Designing a helical binder against a basic, strand-rich face of thermonuclease

The surface covered by the binder is built mostly from β-strands, with a short piece of helix and some loop at its margins. It is crowded with Lys and Arg, so much of it is positively charged, but Val, Leu, Phe and Tyr side chains give it greasy patches, and strand backbone offers places to hydrogen bond. It belongs to thermonuclease from Oligella urethralis, an enzyme of a family that cuts nucleic acids. The binder is a 94-residue helical minibinder. Every structure and every outcome described here was computed by a structure prediction model; nothing was measured in a laboratory.

Target sequence, thermonuclease: MKIKQVWVLAWALFFSLQVQAAEWIQGKVVGVSDGDTVTVLDAGKQRYRIRLDQIDAPESKQPFGTASKRALSDLIFNRQVKVQLHGKDRYKRYLGTIYVGDTNINLQMVRNGHAWAYQRYLRDKAYQAAEKQAQAERRGLWSQGNAVPPWEWRKPNK

Starting binder sequence: DFYLDFFQNQKRKFAQAKQRFASRLSPAQLQEAQQHLQRLQQLEQEYQQASPQEREELMQEMNEALYDVEDFFYDNLDDEEDLDQFMEMMEAAQ

This is the structural model for those sequences.
Amino acid sequence: MKIKQVWVLAWALFFSLQVQAAEWIQGKVVGVSDGDTVTVLDAGKQRYRIRLDQIDAPESKQPFGTASKRALSDLIFNRQVKVQLHGKDRYKRYLGTIYVGDTNINLQMVRNGHAWAYQRYLRDKAYQAAEKQAQAERRGLWSQGNAVPPWEWRKPNK
Amino acid sequence: DFYLDFFQNQKRKFAQAKQRFASRLSPAQLQEAQQHLQRLQQLEQEYQQASPQEREELMQEMNEALYDVEDFFYDNLDDEEDLDQFMEMMEAAQ
């Protein structure tokens, strides 16, 4: 086997072991559950429950939850989207990044002050920058004092 | 009509869920489930008679009604196996 072929095989092996291939779907948004969860229906009528990756929106019964849901609905409901899938969570939802044309909707939710950047593993610093800008401009969540993040809201003893 | 087909399928699945889980629900809960289904039927009829512009506004109201029914089952089915079965029904392809 030539040296070139050894390197190609090594690259393919490392690629298959270290990187999950990105999966994309296309479909119409047929439902918005809250500010970070939607339903997409593809042309084959497969239903995908999508949790917007890298953000965390207020819970439905949390202050600003209705406004966050409405903001996402205004952006994407009944529109054709592309979704980059990042795997399933344990609740049978896909983690995904949603695009309308070239617009990253996950990022737009943070930029407009309708969700937090969720940064357990920061992969894209644009989300932190968008959150800081929304805070500085007092958009949405940041228009009033003392917004409580969803991960604090969820704590049973708080 | 792509959205109408989807909505009708979801309405059918909710009617099936009401029947399947009837023994898990109180009479008051069954009455509430029926009211949700009646609301879905009313919205479907309005959509079928609406102009294209009116249909877009109705879709948002119809989406809210579908989530209200999902929330109803999620809130009122206590058994984890029943919830799993409900979610599988709703996620199945046609």
């Amino acid at each position: 086997m030539k040296i070139k072929q050894v390197w190609v095989l090594a690259w393919a092996l490392f690629f298959s072991l270290q990187v999950q291939a990105a999966e994309w779907i296309q479909g119409k948004v047929v439902g918005v559950s809250d500010g970070d969860t939607v339903t997409v229906l593809d042309a084959g009528k497969q239903r995908y429950r999508i949790r917007l990756d890298q953000i965390d929106a207020p819970e439905s019964k949390q202050p600003f939850g209705t406004a966050s849901k409405r903001a996402l609905s205004d952006l994407i409901f009944n529109r054709q989207v592309k979704v980059q899938l990042h795997g399933k969570d344990r609740y049978k939802r896909y983690l995904g990044t949603i695009y309308v044309g070239d617009t990253n909707i996950n990022l737009q939710m943070v930029r407009n002050g309708h969700a937090w950047a969720y940064q357990r593993y920061l992969r894209d610093k644009a989300y932190q920058a968008a959150e800081k800008q929304a805070q500085a401009e007092r958009r949405g969540l940041w228009s009033q004092g003392n917004a409580v993040p969803p991960w604090e809201w969820r704590k049973p003893n708080k | 009509d792509f959205y109408l087909d989807f909505f009708q399928n979801q309405k059918r699945k909710f009617a099936q869920a009401k029947q399947r889980f009837a023994s898990r629900l109180s009479p008051a809960q069954l009455q509430e489930a029926q009211q949700h289904l009646q609301r879905l039927q009313q919205l479907e009829q309005e959509y079928q008679q609406a102009s294209p512009q009116e249909r877009e506004e109705l879709m948002q109201e119809m989406n809210e009604a579908l989530y209200d029914v999902e929330d109803f089952f999620y809130d009122n089915l206590d058994d984890e196996e029943d919830l799993d079965q409900f979610m599988e029904m709703m996620e199945a392809a046609q």

The starting design was the first running best. The model could not place it reliably on the target, so its contacts cannot be listed.

The first round combined two mutations, F2D/N63R, in helices 1 and 3 of the binder. Predicted affinity fell, and the starting design remained the running best. Neither the old side chains nor the new ones had a dependable position on the target, so the contacts do not explain the drop. One possibility is that Arg63 added positive charge facing an already basic surface.

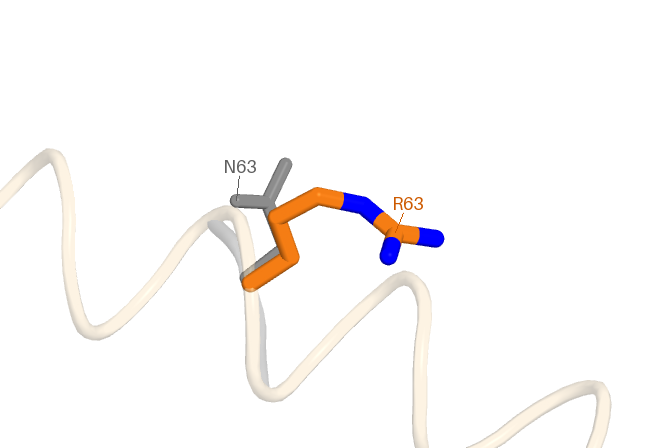
Close-up of F2D/N63R at N63R, with the old side chain gray, the new one orange and the target blue; the old binder is laid onto the new pose, and no target residue is close enough to be drawn. In every panel, a dashed line is a polar contact in that particular model; only those that persist from model to model count as bonds in the text.

The second round tested M59D/Q60H, neighbors on helix 3. The pair was predicted to bind more weakly than the starting design, which stayed in place. Again there was no trustworthy pose before or after. Asp59 replaced a greasy side chain with a charged one, which may have cost some packing, but that is only a guess.

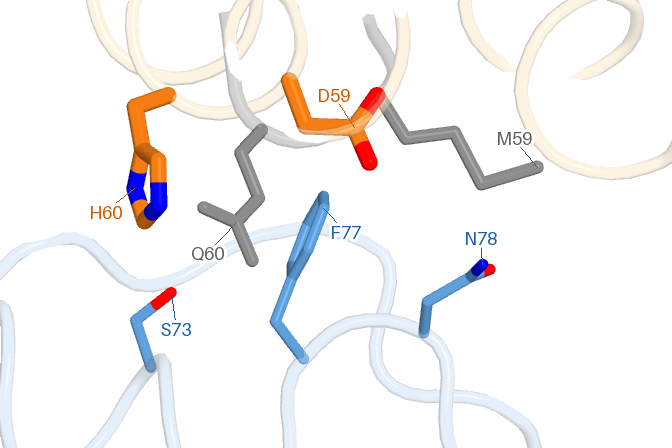
Close-up of M59D/Q60H, with the target's Ser73, Phe77 and Asn78.

The third round paired N63T on helix 3 with A93P in the loop near the binder's C-terminus. Predicted affinity rose by a large margin, and the double mutant became the running best. Thr63 now hydrogen bonded to the backbone of the target's Val30 and packed against Val30, Gly31 and Thr39. Thr is small and has both a hydroxyl and a methyl group, which may suit this spot. Pro93 made no lasting contact, though its share in the gain cannot be separated out.

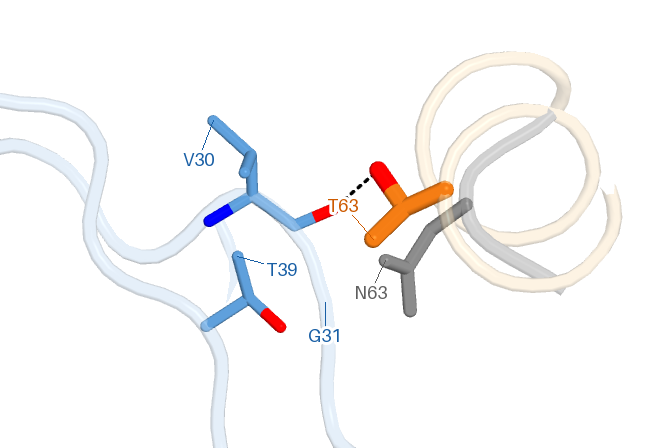
Close-up of N63T, with the target's Val30, Gly31 and Thr39; the old binder is laid onto the new pose.

In the fourth round, L66Y/Y74M changed two more helix 3 positions. The pair was expected to hurt binding, and the running best was kept. Tyr66 gained a hydrogen bond to the backbone of the target's Val30, where Leu66 had only grazed Arg47. Met74, however, lost both the hydrogen bond and the packing that Tyr74 had made with the target's Tyr91. The whole pose also shifted, and the binder's Asp5 lost its salt bridge with Lys45. Met cannot replace a Tyr hydroxyl, which may be part of the reason.

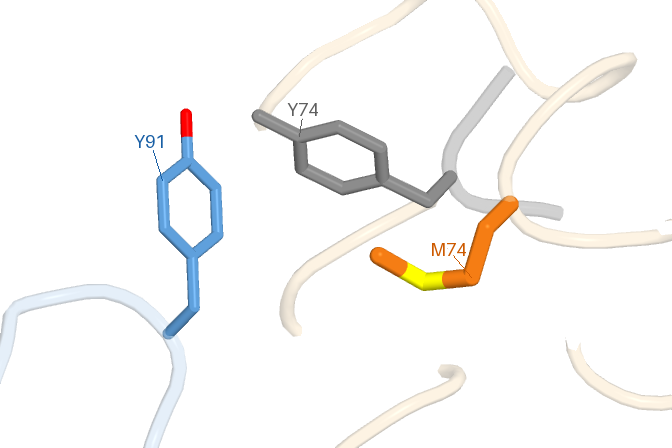
Close-up of Y74M, with the target's Tyr91.

The fifth round made one mutation, F2I, near the start of helix 1. Predicted affinity rose greatly, and F2I was carried forward. Phe2 had packed on the target's Leu41, Asp42, Ala43 and Lys45; Ile2 kept only Leu41 and Lys45, while the neighboring Tyr3 picked up packing on Leu41. A smaller greasy side chain may fit better here, but so modest a change in contacts does not account for so large a gain.

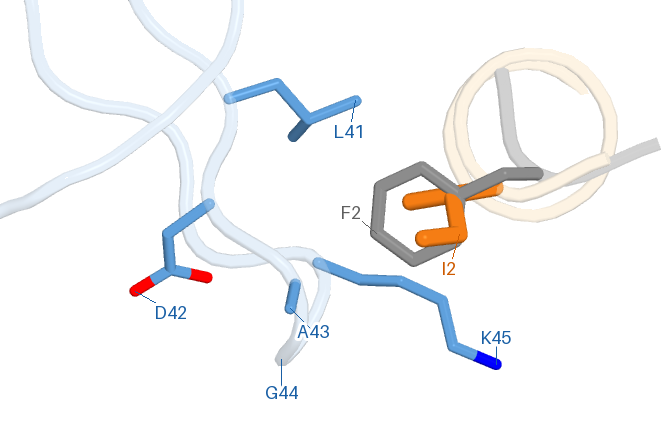
Close-up of F2I, with the target's Leu41, Asp42, Ala43, Gly44 and Lys45.

The sixth round combined I2H/Q60A/Y74M. Its predicted affinity was far lower, and the running best did not change. Before the mutations, Ile2 packed on the target's Leu41 and Lys45, and Gln60 packed on Gly31 and Phe77 while hydrogen bonding to the backbone of Val32. Tyr74 had no lasting contact in this pose. The triple mutant had no reliable placement. Ala60 cannot form a side-chain hydrogen bond, a plausible contributor, but the three effects are not separable.

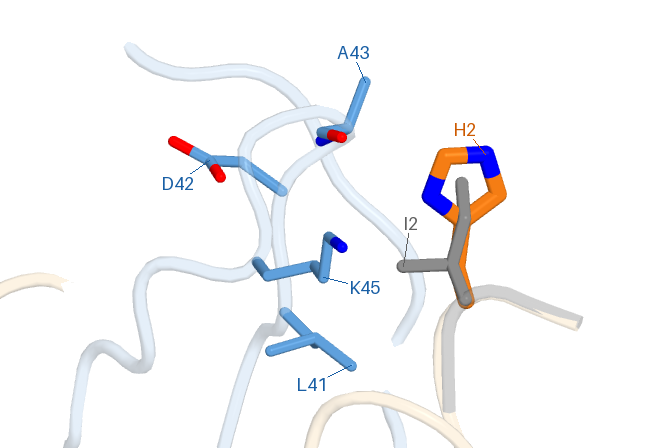
Close-up of I2H, with the target's Leu41, Asp42, Ala43 and Lys45; the variant is laid onto the earlier design's pose.

The seventh round tried E70K/Y74F on helix 3. The pair was predicted to bind much more weakly, so the running best stood. Glu70 had formed a salt bridge with the target's Arg47. Lys70 reverses that charge and would be expected to repel Arg47, a likely reason for the loss of a dependable pose, although Y74F was present too.

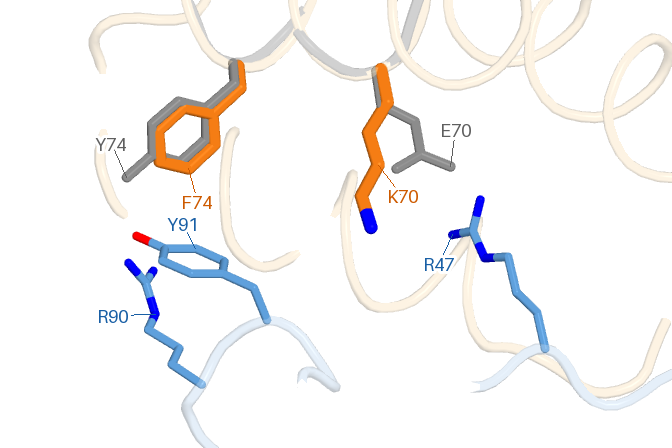
Close-up of E70K/Y74F, with the target's Arg47, Arg90 and Tyr91; the variant is laid onto the earlier design's pose.

The eighth round, E64K/Y67F, also fell on helix 3. A steep drop in predicted affinity followed, and the pair was set aside. Glu64 had made a salt bridge with the target's Lys69, and Tyr67 had hydrogen bonded to Thr39 while packing on Thr39, Arg47 and Arg49. The mutations put Lys against Lys and removed a hydroxyl; either could have contributed to the unreliable placement.

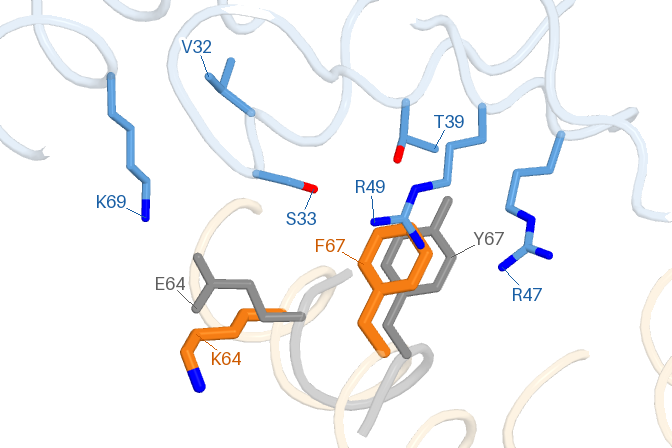
Close-up of E64K/Y67F, with the target's Val32, Ser33, Thr39, Arg47, Arg49 and Lys69.

The ninth round moved to helix 1 with Y3S/Q10F. This was expected to hurt binding severely, and the running best remained. Tyr3 had packed on the target's Val30 and Leu41, whereas Gln10 only brushed Arg47. Ser is small and polar, so losing the aromatic ring may have mattered, but the pair does not show which mutation did the damage.

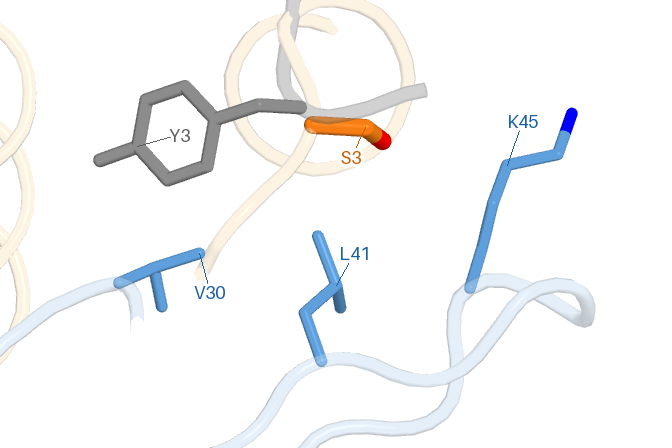
Close-up of Y3S, with the target's Val30, Leu41 and Lys45; the variant is laid onto the earlier design's pose.

The tenth round tested I2R alone. Predicted affinity fell, and Ile2 was retained. Arg2 actually touched more of the target than Ile2 had, packing on Asp42 and Ala43 as well as Leu41 and Lys45. More contact was not better contact: a positive side chain beside Lys45 may be unfavorable.

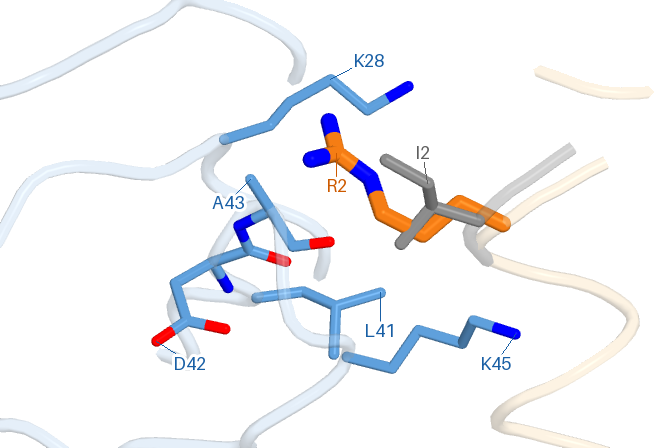
Close-up of I2R, with the target's Lys28, Leu41, Asp42, Ala43 and Lys45.

The eleventh round was another single mutation, Y3F. Predicted affinity was essentially unchanged, and the running best kept Tyr3. Both side chains packed on the target's Val30 and Leu41. The ring seems to do the work here, with the hydroxyl adding little.

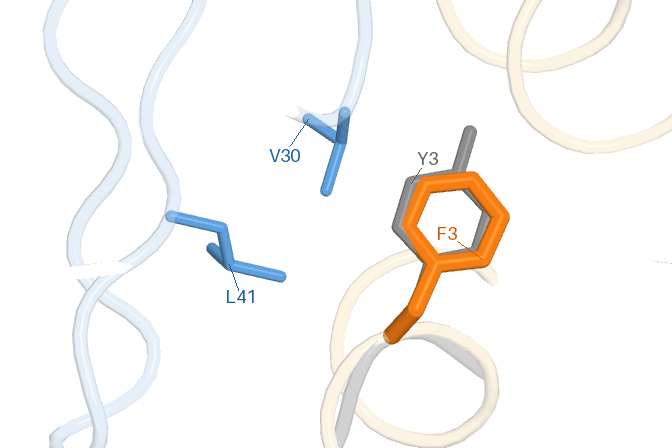
Close-up of Y3F, with the target's Val30 and Leu41.

The twelfth round joined three helix 3 mutations, E56I/Y67N/F72L. The set was predicted to bind more tightly, and it became the running best. Ile56 kept the packing on the target's Phe77 and Asn78 but gave up Glu56's hydrogen bond to Asn78. Asn67 hydrogen bonded to both Thr39 and Arg47 and packed on Arg49. Position 72 had no lasting contact before or after. Elsewhere, Gln10 gained a hydrogen bond to Arg47, and Glu70 and Asp71 gained salt bridges with Arg49. A compact polar side chain at 67 may suit this polar, basic patch, but the gain belongs to the set.

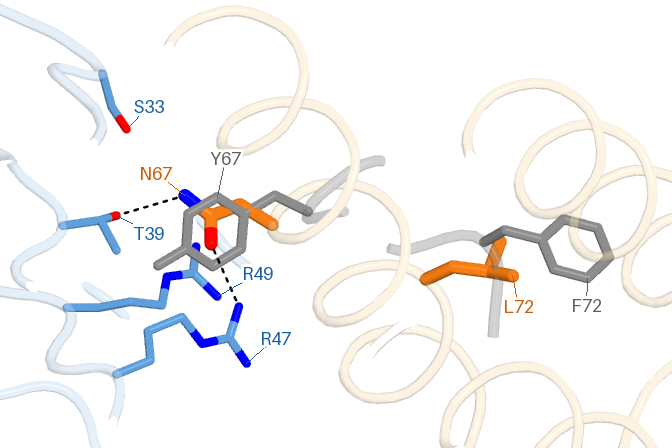
Close-up of Y67N/F72L, with the target's Ser33, Thr39, Arg47 and Arg49.

The thirteenth round tried D5R/E70G/D75S. Predicted affinity dropped sharply, and the running best was unchanged. Asp5 had paired with the target's Lys45, and Glu70 with Arg47 and Arg49; Asp75 had no lasting contact. Together the mutations removed three negative charges and added a positive one, a probable handicap against so basic a surface.

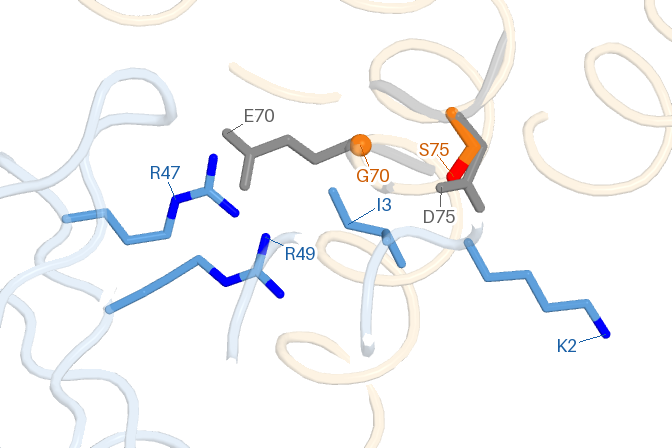
Close-up of E70G/D75S, with the target's Lys2, Ile3, Arg47 and Arg49; the variant is laid onto the earlier design's pose.

The fourteenth round combined I2F/R12Q/M59L. It was predicted to bind about as well as the running best, which was kept. Phe2 packed on the target's Leu41, Ala43 and Lys45, which Ile2 now only grazed. Leu59 in turn had lighter contact with Val30, Phe77 and Asn78 than Met59, and lost Lys28. Position 12 touched nothing steadily. Gains and losses may have offset each other.

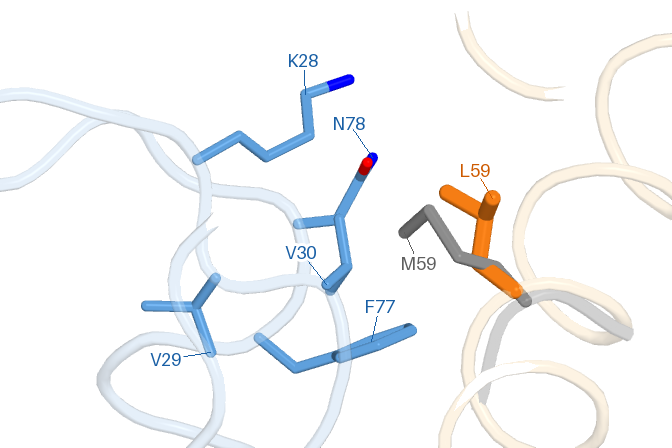
Close-up of M59L, with the target's Lys28, Val29, Val30, Phe77 and Asn78.

The fifteenth round tested E64D/Y74A. Predicted affinity held level, and the running best was again kept. Asp64 only grazed the target's Val32 and Lys69, without Glu64's salt bridge; its shorter side chain may reach less well. Ala74 still packed on Tyr91 but lost the hydrogen bond to its backbone. These losses had no clear predicted cost, perhaps because neither contact is critical alone.

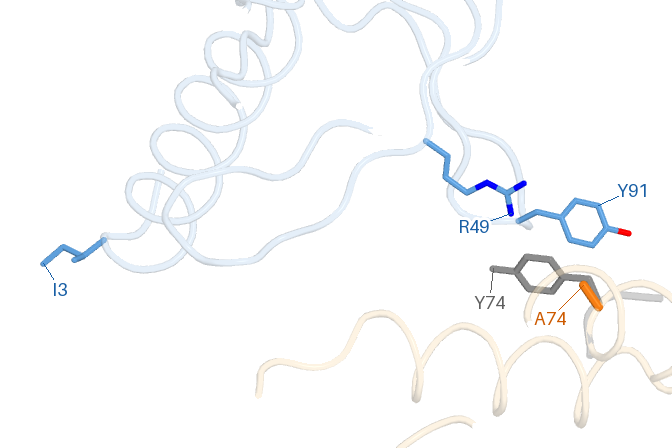
Close-up of Y74A, with the target's Ile3, Arg49 and Tyr91.

That was the last round. The overall best was the design from the twelfth, which carries F2I, E56I, N63T, Y67N, F72L and A93P, and its predicted affinity is far above that of the starting design.

Final binder sequence: DIYLDFFQNQKRKFAQAKQRFASRLSPAQLQEAQQHLQRLQQLEQEYQQASPQERIELMQEMTEALNDVEDLFYDNLDDEEDLDQFMEMMEAPQ

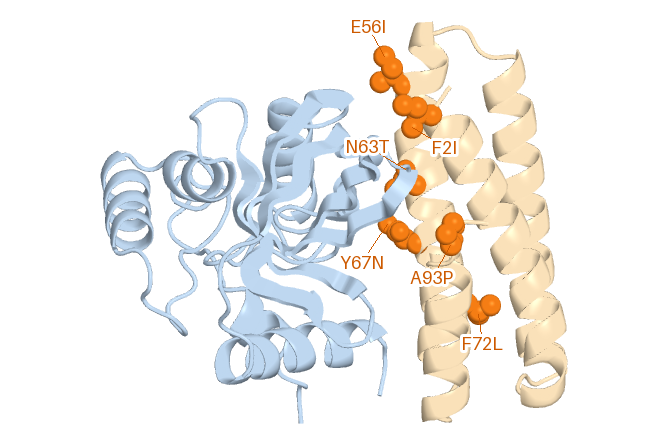
The whole final complex, with the target pale blue, the binder pale orange, and the side chains that differ from the start shown as orange spheres.

What does this target want from a binder? The predictions favor acidic side chains facing its Lys and Arg residues. On the binder, Asp5 pairs with Lys45, Glu64 with Lys69, Glu70 with Arg47 and Arg49, and Asp71 with Arg49. On helix 4, Glu80 and Asp84 pair with Arg90, and Glu91 with Lys92, though no round tested these three. Reversing the charge at 5, 64 or 70 always came with a large predicted loss, but always alongside other mutations.

Greasy side chains are favored where the target offers Val30, Leu41 and Phe77. Position 3 wants an aromatic ring, Tyr or Phe. Position 2 suits Ile; Phe was weaker in one background and level in a later combination, while Arg was unfavorable on its own. Met59 and Ile56 pack around Phe77, and Leu at 59 was tolerated in combination.

Between these patches, small or medium polar side chains are favored: Thr63 at Val30, Gln60 at Val32, and Asn67 at Thr39 and Arg47. Tyr74 contacts Tyr91, yet Ala was tolerated there alongside E64D. The main things to avoid are added positive charge and the loss of several anchoring contacts at once. Contact counts alone are a poor guide, as I2R showed.